# Tuning a minibinder against a UspA family protein

The target is a nucleotide-binding universal stress UspA family protein from Actinokineospora, or possibly one domain of it: MRTEHILVGFDGSTPASTALQWALSEAERRGVAVRVIWVWGGGPPWDERVRVGAVLSSVVARHPDVSVRYDDRTGAAGPALVRASEEADLLVVGKHGTGAIAALMGSTTAYCLRHARCPVVVVPGVVAAVGSPASTAGAPHRST

The starting binder is a 63-residue minibinder: DFRLRNALSLLRFEIRGFREGGEPEKGEEVLSAFREIYARSGESFPEFEEALEEFERLIEEMR

This is the structural model for those sequences.
């Protein structure tokens, strides 16, 4: 029980970033760590990875009291997340995947809901207006 | 405080991505950002220094 952590699946999309922000806030409240699994087996386009890395660094820096570890895994994202969930206290995923072709992360989310070994939180792609993304209810503002 | 440990984890992730398809100019941008993070910390963290040196060598090898 002393090595408690929240597991987050991450593909660099806006829904995944919202899920990560939620997970970091929750981990801070619980006093637990966060483990991020990147789901790109063959490596993402470098331009996308640089942009995503900058956003991630900024978000994580707001939570200096939360220990964050990044795992990069090869192979299918769903099975990797399910396997990792055996040792996690909570799995946090976004509702949708990347961009206009959201099926990748949507499939992964469905797989995790069927097979995960810990509770799963699905964070909608609704952008929180201010502060913590604790609520996914509709906000008056989006994307800022 | 986990700031440098968290940054190191992300730096290692970026180095792996660079090996898989990075370009030297973009690698230099990432390297500079992490050097700035480290310099501003004012701390001594040999593992971070080793990662920065590894990335620098990797970028030079790909020119």
């Amino acid at each position: 029980m002393r090595t408690e952590h929240i597991l987050v699946g991450f593909d660099g999309s806006t829904p995944a970033s919202t899920a990560l922000q939620w997970a970091l806030s929750e981990a801070e409240r619980r006093g637990v760590a966060v483990r991020v699994i990147w789901v790109w087996g063959g490596g993402p386009p470098w331009d996308e990875r640089v942009r995503v890395g900058a956003v991630l660094s900024s978000v994580v820096a707001r939570h200096p009291d939360v220990s964050v570890r990044y795992d990069d895994r090869t192979g299918a994202a769903g099975p990797a997340l399910v396997r990792a969930s055996e040792e996690a206290d909570l799995l946090v995923v976004g509702k949708h995947g990347t961009g206009a072709i959201a099926a990748l992360m949507g499939s992964t989310t469905a797989y995790c809901l069927r097979h995960a070994r810990c509770p799963v939180v699905v964070v909608p792609g609704v952008v929180a207006a201010v502060g913590s993304p604790a609520s996914t209810a509709g906000a008056p503002h989006r994307s800022t | 405080d986990f700031r440098l440990r968290n940054a190191l984890s992300l730096l290692r992730f970026e180095i792996r991505g660079f090996r898989e398809g990075g370009e030297p100019e973009k690698g230099e941008e990432v390297l500079s950002a992490f050097r700035e993070i480290y310099a501003r910390s004012g701390e001594s963290f040999p593992e971070f220094e080793e990662a920065l040196e590894e990335f620098e060598r990797l970028i030079e090898e790909m020119r």

The site spans a target helix carrying Trp46, Arg49, Val50, Gly53 and Val60, a loop from Pro64 to Ser67, and a strand from Val68 to Asp72. The binder meets it mainly with its first helix. All structures and outcomes here are computed, and none has been tested experimentally. Each variant is made from, and compared with, the running best.

## L10V

Problem: Is L10V bad news for predicted binding?

Solution: Yes, predicted binding suffers. The binder's Leu10, in helix 1, rests against target Leu56, Ser57 and Tyr70. With valine, the complex cannot be modelled reliably. The shorter, β-branched side chain probably fills this space poorly and is less comfortable in a helix.

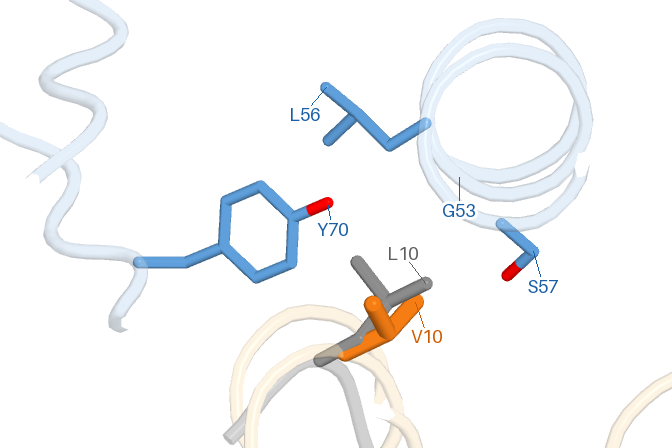
L10V near target Gly53, Leu56, Ser57 and Tyr70, with the old side chain gray, the new one orange and target residues blue. In every panel, a dashed line is a polar contact in that particular model; some don't hold up in repeat predictions, and the text doesn't count them.

## E23K

Problem: Does E23K leave predicted binding better or worse than in the running best?

Solution: Better, and this variant becomes the running best. Binder loop residue 23 only grazes target Trp46 as either glutamate or lysine. The binder also loses the Asn6 contact with target Ser67 and the Lys26 salt bridge to target Asp47, so contacts do not explain the gain. Removing a negative charge in the neighbourhood of Asp47 may help.

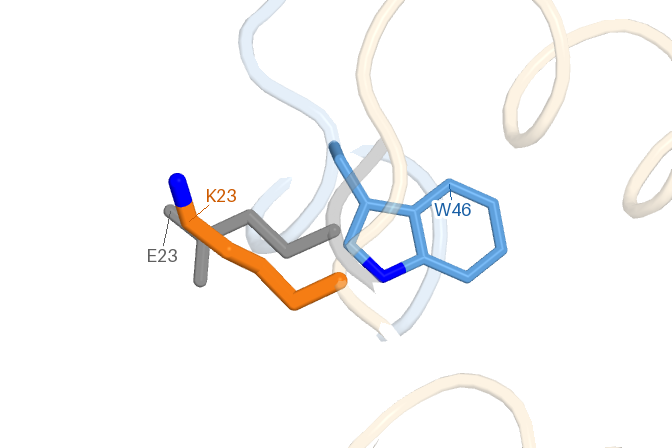
E23K beside target Trp46.

## N6T

Problem: If N6T is introduced, does predicted binding go down?

Solution: Yes, it drops sharply. The binder's Asn6, in helix 1, touches target Val60 and Val68 and hydrogen-bonds to the backbone of Val66 and Val68. Threonine yields no dependable binding arrangement. An amide can both donate and accept hydrogen bonds along an exposed backbone, a pattern that a short hydroxyl side chain probably cannot reproduce.

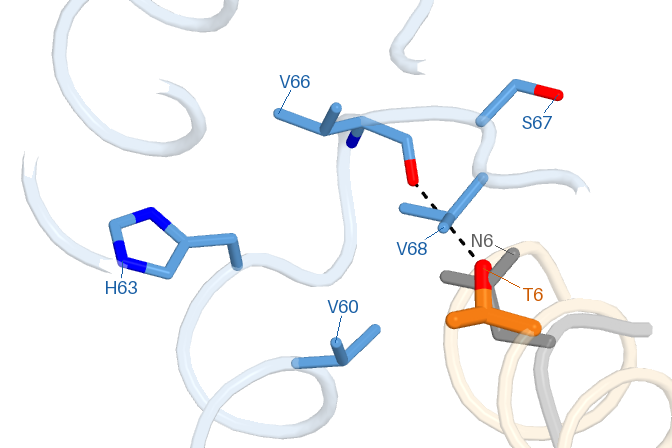
N6T near target Val60, Val66 and Val68.

## E14A

Problem: Would E14A be expected to disrupt binding?

Solution: Yes, predicted binding is badly disrupted. The binder's Glu14, in helix 1, lightly brushes target Trp46, Arg49, Val50 and Gly53, while alanine brushes only Trp46. A new salt bridge from binder Glu20 to target Arg49 does not compensate. Even loose coverage of the target helix seems to matter.

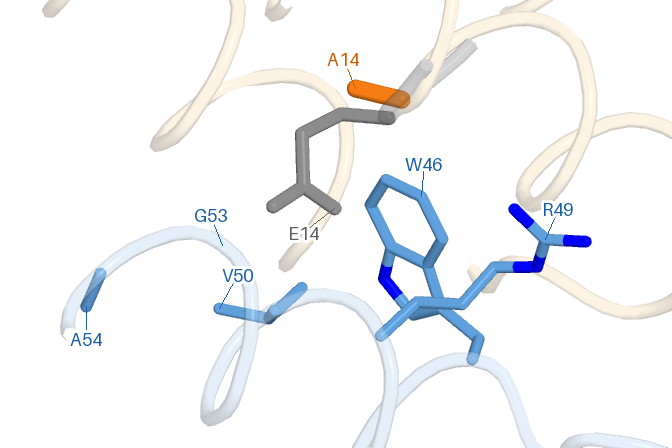
E14A facing target Trp46, Arg49, Val50 and Gly53.

## G17Y

Problem: Is G17Y bad news for predicted binding?

Solution: Yes, it suffers greatly. The binder's Gly17, in helix 1, makes glancing contact with target Trp46 and Arg49. With tyrosine, the binder's placement becomes uncertain. Having no side chain, glycine may permit a close approach that a ring obstructs.

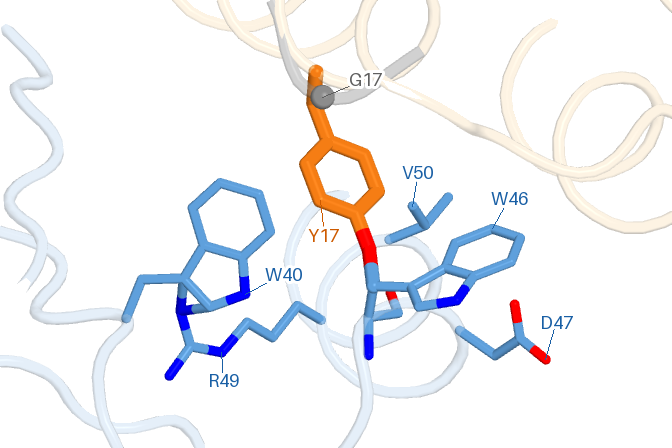
G17Y near target Trp46 and Arg49.

## G22V

Problem: Is the binder predicted to do better or worse with G22V?

Solution: Much worse. The binder's Gly22 lies in a loop just within reach of target Trp46, and the valine variant has no trustworthy bound model. Valine may crowd the tryptophan or resist a backbone turn that glycine makes easily.

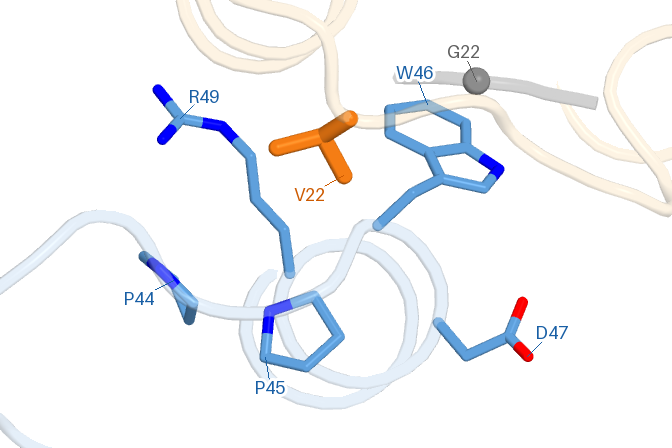
G22V, laid onto the earlier design's pose, near target Pro45, Trp46 and Asp47.

## N6L+G17H

Problem: With N6L+G17H, does predicted binding go down?

Solution: Yes, steeply, and no reliable complex emerges. Leucine cannot make the side-chain hydrogen bonds of binder Asn6 to target Val66 and Val68. Histidine again puts a ring at binder position 17, near target Trp46 and Arg49. Both mutations echo earlier losses, but their shares cannot be separated.

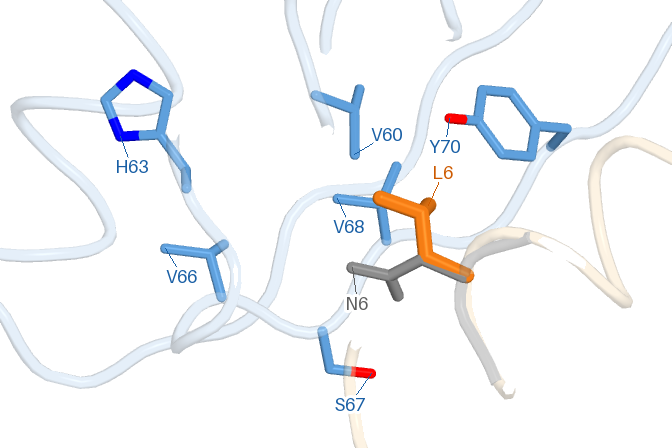
N6L, laid onto the earlier design's pose, near target Val60, Val66 and Val68.

## D1M+S9M

Problem: Would D1M+S9M disrupt binding in the model?

Solution: Yes, severely. The binder's terminal Asp1 touches target Pro64, and Ser9 in helix 1 lies against target Tyr70. The double variant cannot be placed with confidence. Methionine may be too long to fit beside the strand at position 9, though either mutation could be responsible.

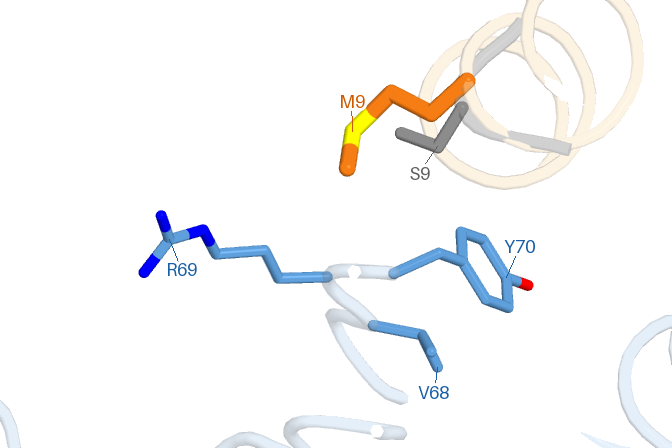
S9M beside target Val68, Arg69 and Tyr70.

## E14Y+I37A

Problem: Is E14Y+I37A bad news for predicted binding?

Solution: No, good news: predicted binding rises, and this becomes the running best. Where Glu14 merely skimmed the target helix, binder Tyr14 lies against Trp46, Arg49, Val50 and Gly53 and hydrogen-bonds to the backbone of Val50 and Ala54. A target glycine leaves room for a flat ring, and the hydroxyl can anchor it.

Binder Ser9 gains a hydrogen bond to the target's Tyr70 backbone, and binder Lys23 engages target Trp46 and Asp47, while binder Leu10 loses target Leu56. Position 37, in binder helix 2, has no consistent target contact before or after. Tyrosine is the likelier contributor, but the two mutations come together.

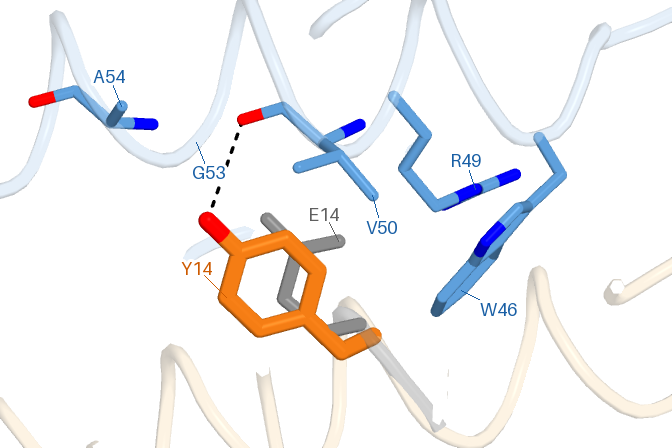
E14Y against target Trp46, Arg49, Val50, Gly53 and Ala54.

## Y14S

Problem: Does Y14S make predicted binding better or worse?

Solution: Far worse. Binder Ser14 keeps only a faint touch on target Trp46, giving up the ring's packing and its hydrogen bonds. The binder's Ser9 bond to target Tyr70 also goes, and binder Asp1 ends up near the like-charged target Asp65. This single mutation shows that Tyr14 matters in the model: a hydroxyl seems of little use without the reach.

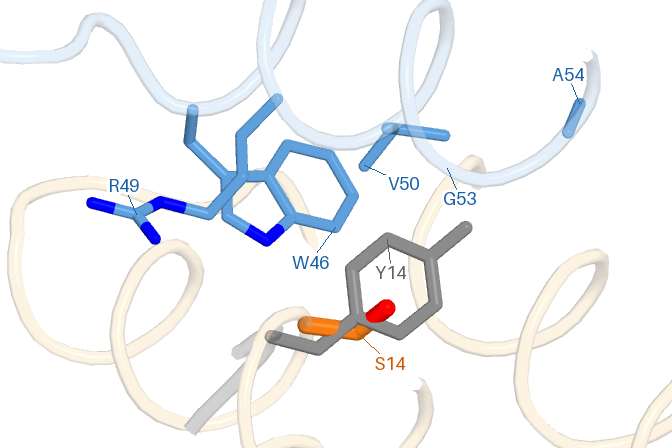
Y14S facing target Trp46, Val50, Gly53 and Ala54.

## R5I+Y14W

Problem: If R5I+Y14W is introduced, does predicted binding fall?

Solution: Yes, a long way. Binder Trp14 still covers target Arg49, Val50 and Gly53, but loses Trp46 and the hydrogen bonds to Val50 and Ala54. Binder Leu10 also leaves Gly53. Aromatic bulk alone may be insufficient, although R5I could contribute, even with no lasting target contact at that helix 1 position.

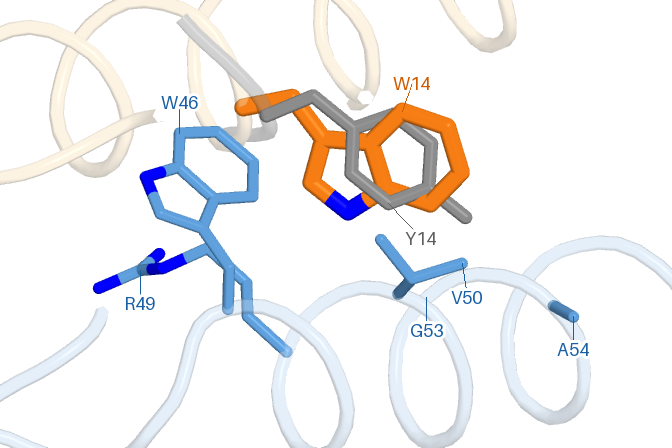
Y14W near target Arg49, Val50 and Gly53.

## F55I

Problem: Would F55I be expected to disrupt binding?

Solution: No, predicted binding looks about the same, and the running best stays. The binder's Phe55, in helix 3, touches target Trp46, whereas isoleucine has no persistent target contact. Binder Leu10, Lys23 and Val30 also shed contacts with target Ser57, Trp46 and Val50, respectively. These may be peripheral to the interface.

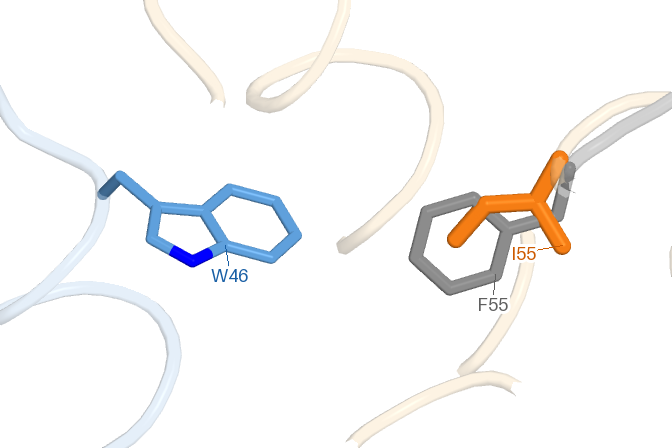
F55I near target Trp46.

## F2L+Y14V

Problem: Is F2L+Y14V bad news for predicted binding?

Solution: Yes, it suffers heavily. Binder Leu2 still lies along target Asp65, Val66 and Ser67 but lacks Phe2's backbone hydrogen bond to Pro64. Binder Val14 touches and hydrogen-bonds to target Trp46 alone, abandoning the rest of the helix, and binder Arg16 sits near the like-charged target Arg49. The loss fits the other small residues at position 14, but F2L may share the blame.

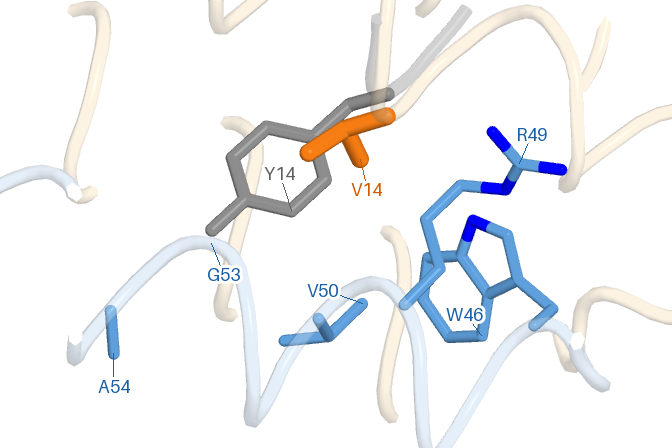
Y14V facing target Trp46, Arg49, Val50 and Gly53.

## F18W

Problem: Does F18W leave predicted binding better or worse than in the running best?

Solution: Better, so it is carried forward. Both rings at this helix 1 position meet target Trp46, and the broader indole may seat the binder more favorably. Binder Phe13 gains a contact with target Asp71, and binder Arg16 gains a salt bridge to it. Binder Tyr14 trades packing against Trp46 for a backbone hydrogen bond to it, while binder Leu10 and Lys23 lose their packing with target Ser57 and Trp46, respectively.

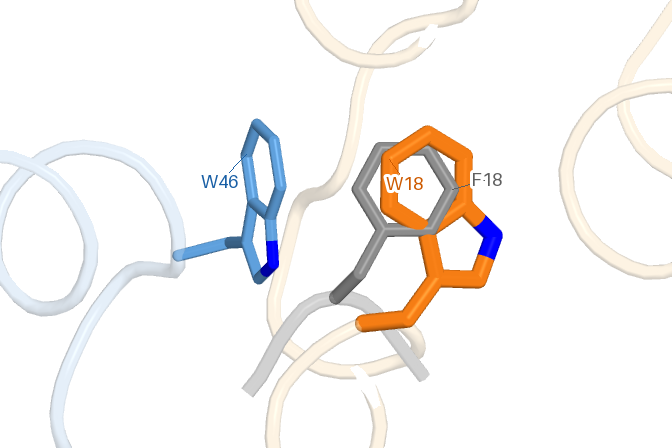
F18W beside target Trp46.

## R16L

Problem: With R16L, does predicted binding go down?

Solution: Yes, markedly. The binder's Arg16, in helix 1, forms salt bridges with target Asp71 and Asp72 and a hydrogen bond to the Tyr70 backbone. Leucine only grazes target Arg49 and Asp72. Binder Ser9 and Phe13 also lose ties to the strand, and a salt bridge from binder Lys23 to target Asp47 does not offset this. The acidic patch appears to need a positive partner.

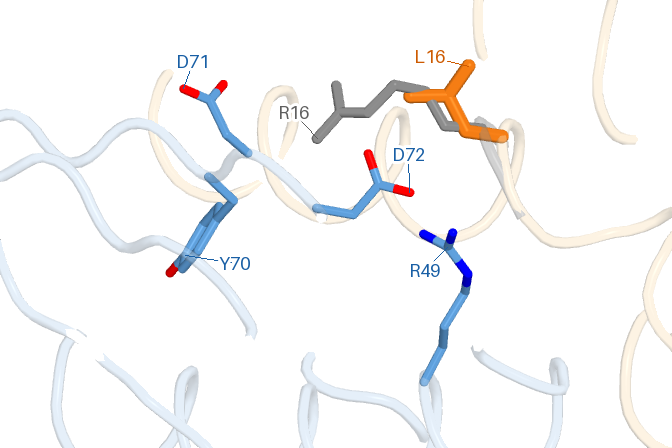
R16L near target Tyr70, Asp71 and Asp72.

## F2H

Problem: Would F2H disrupt binding in the model?

Solution: No, predicted binding looks undisturbed, and the running best is kept. In the binder's opening loop, His2 preserves Phe2's backbone hydrogen bond to target Pro64 and its contacts with Asp65, Val66 and Ser67. Binder Asp1 and Val30 slip off target Pro64 and Val50 at little apparent cost. A more polar ring seems to serve equally well.

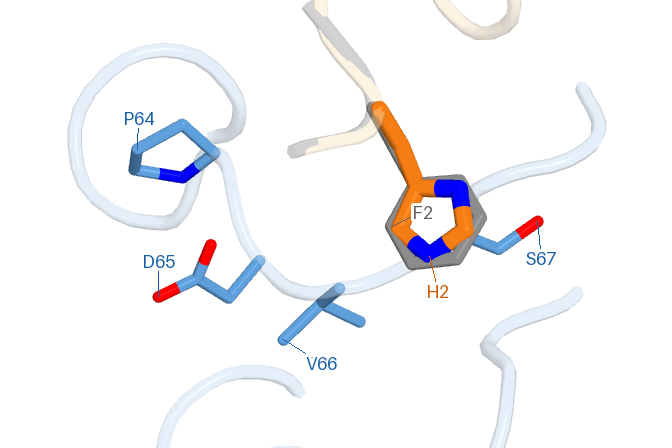
F2H along target Pro64, Asp65, Val66 and Ser67.

## The best design overall

The best design carries E14Y+F18W+E23K+I37A. Its interface is modelled with confidence, and its predicted binding is far better than that of the starting binder.

Final sequence: DFRLRNALSLLRFYIRGWREGGKPEKGEEVLSAFREAYARSGESFPEFEEALEEFERLIEEMR

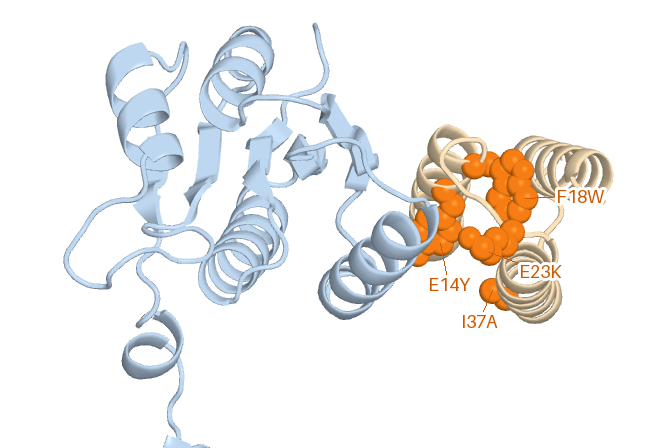
The final complex, with the target pale blue, the binder pale orange and side chains that differ from the start as orange spheres.

## What this target wants

The predictions favor an interface carried by binder helix 1. Along the target's loop and strand, they favor an amide at binder position 6 for backbone hydrogen bonds, leucine at 10 against Tyr70, and arginine at 16 for Asp71 and Asp72. Binder Ser9 and Phe13 also line the strand, though neither is tested alone.

Along the target helix, they favor tyrosine at binder position 14, with its ring over Gly53 and its hydroxyl reaching the backbone. Around target Trp46, tryptophan is preferred to phenylalanine at binder position 18, and lysine to glutamate at 23. The binder tolerates histidine at 2 and isoleucine at 55.

The predictions argue against shortening binder side chains 10 and 14, removing the amide at 6 or the charge at 16, and adding bulk at Gly17 or Gly22.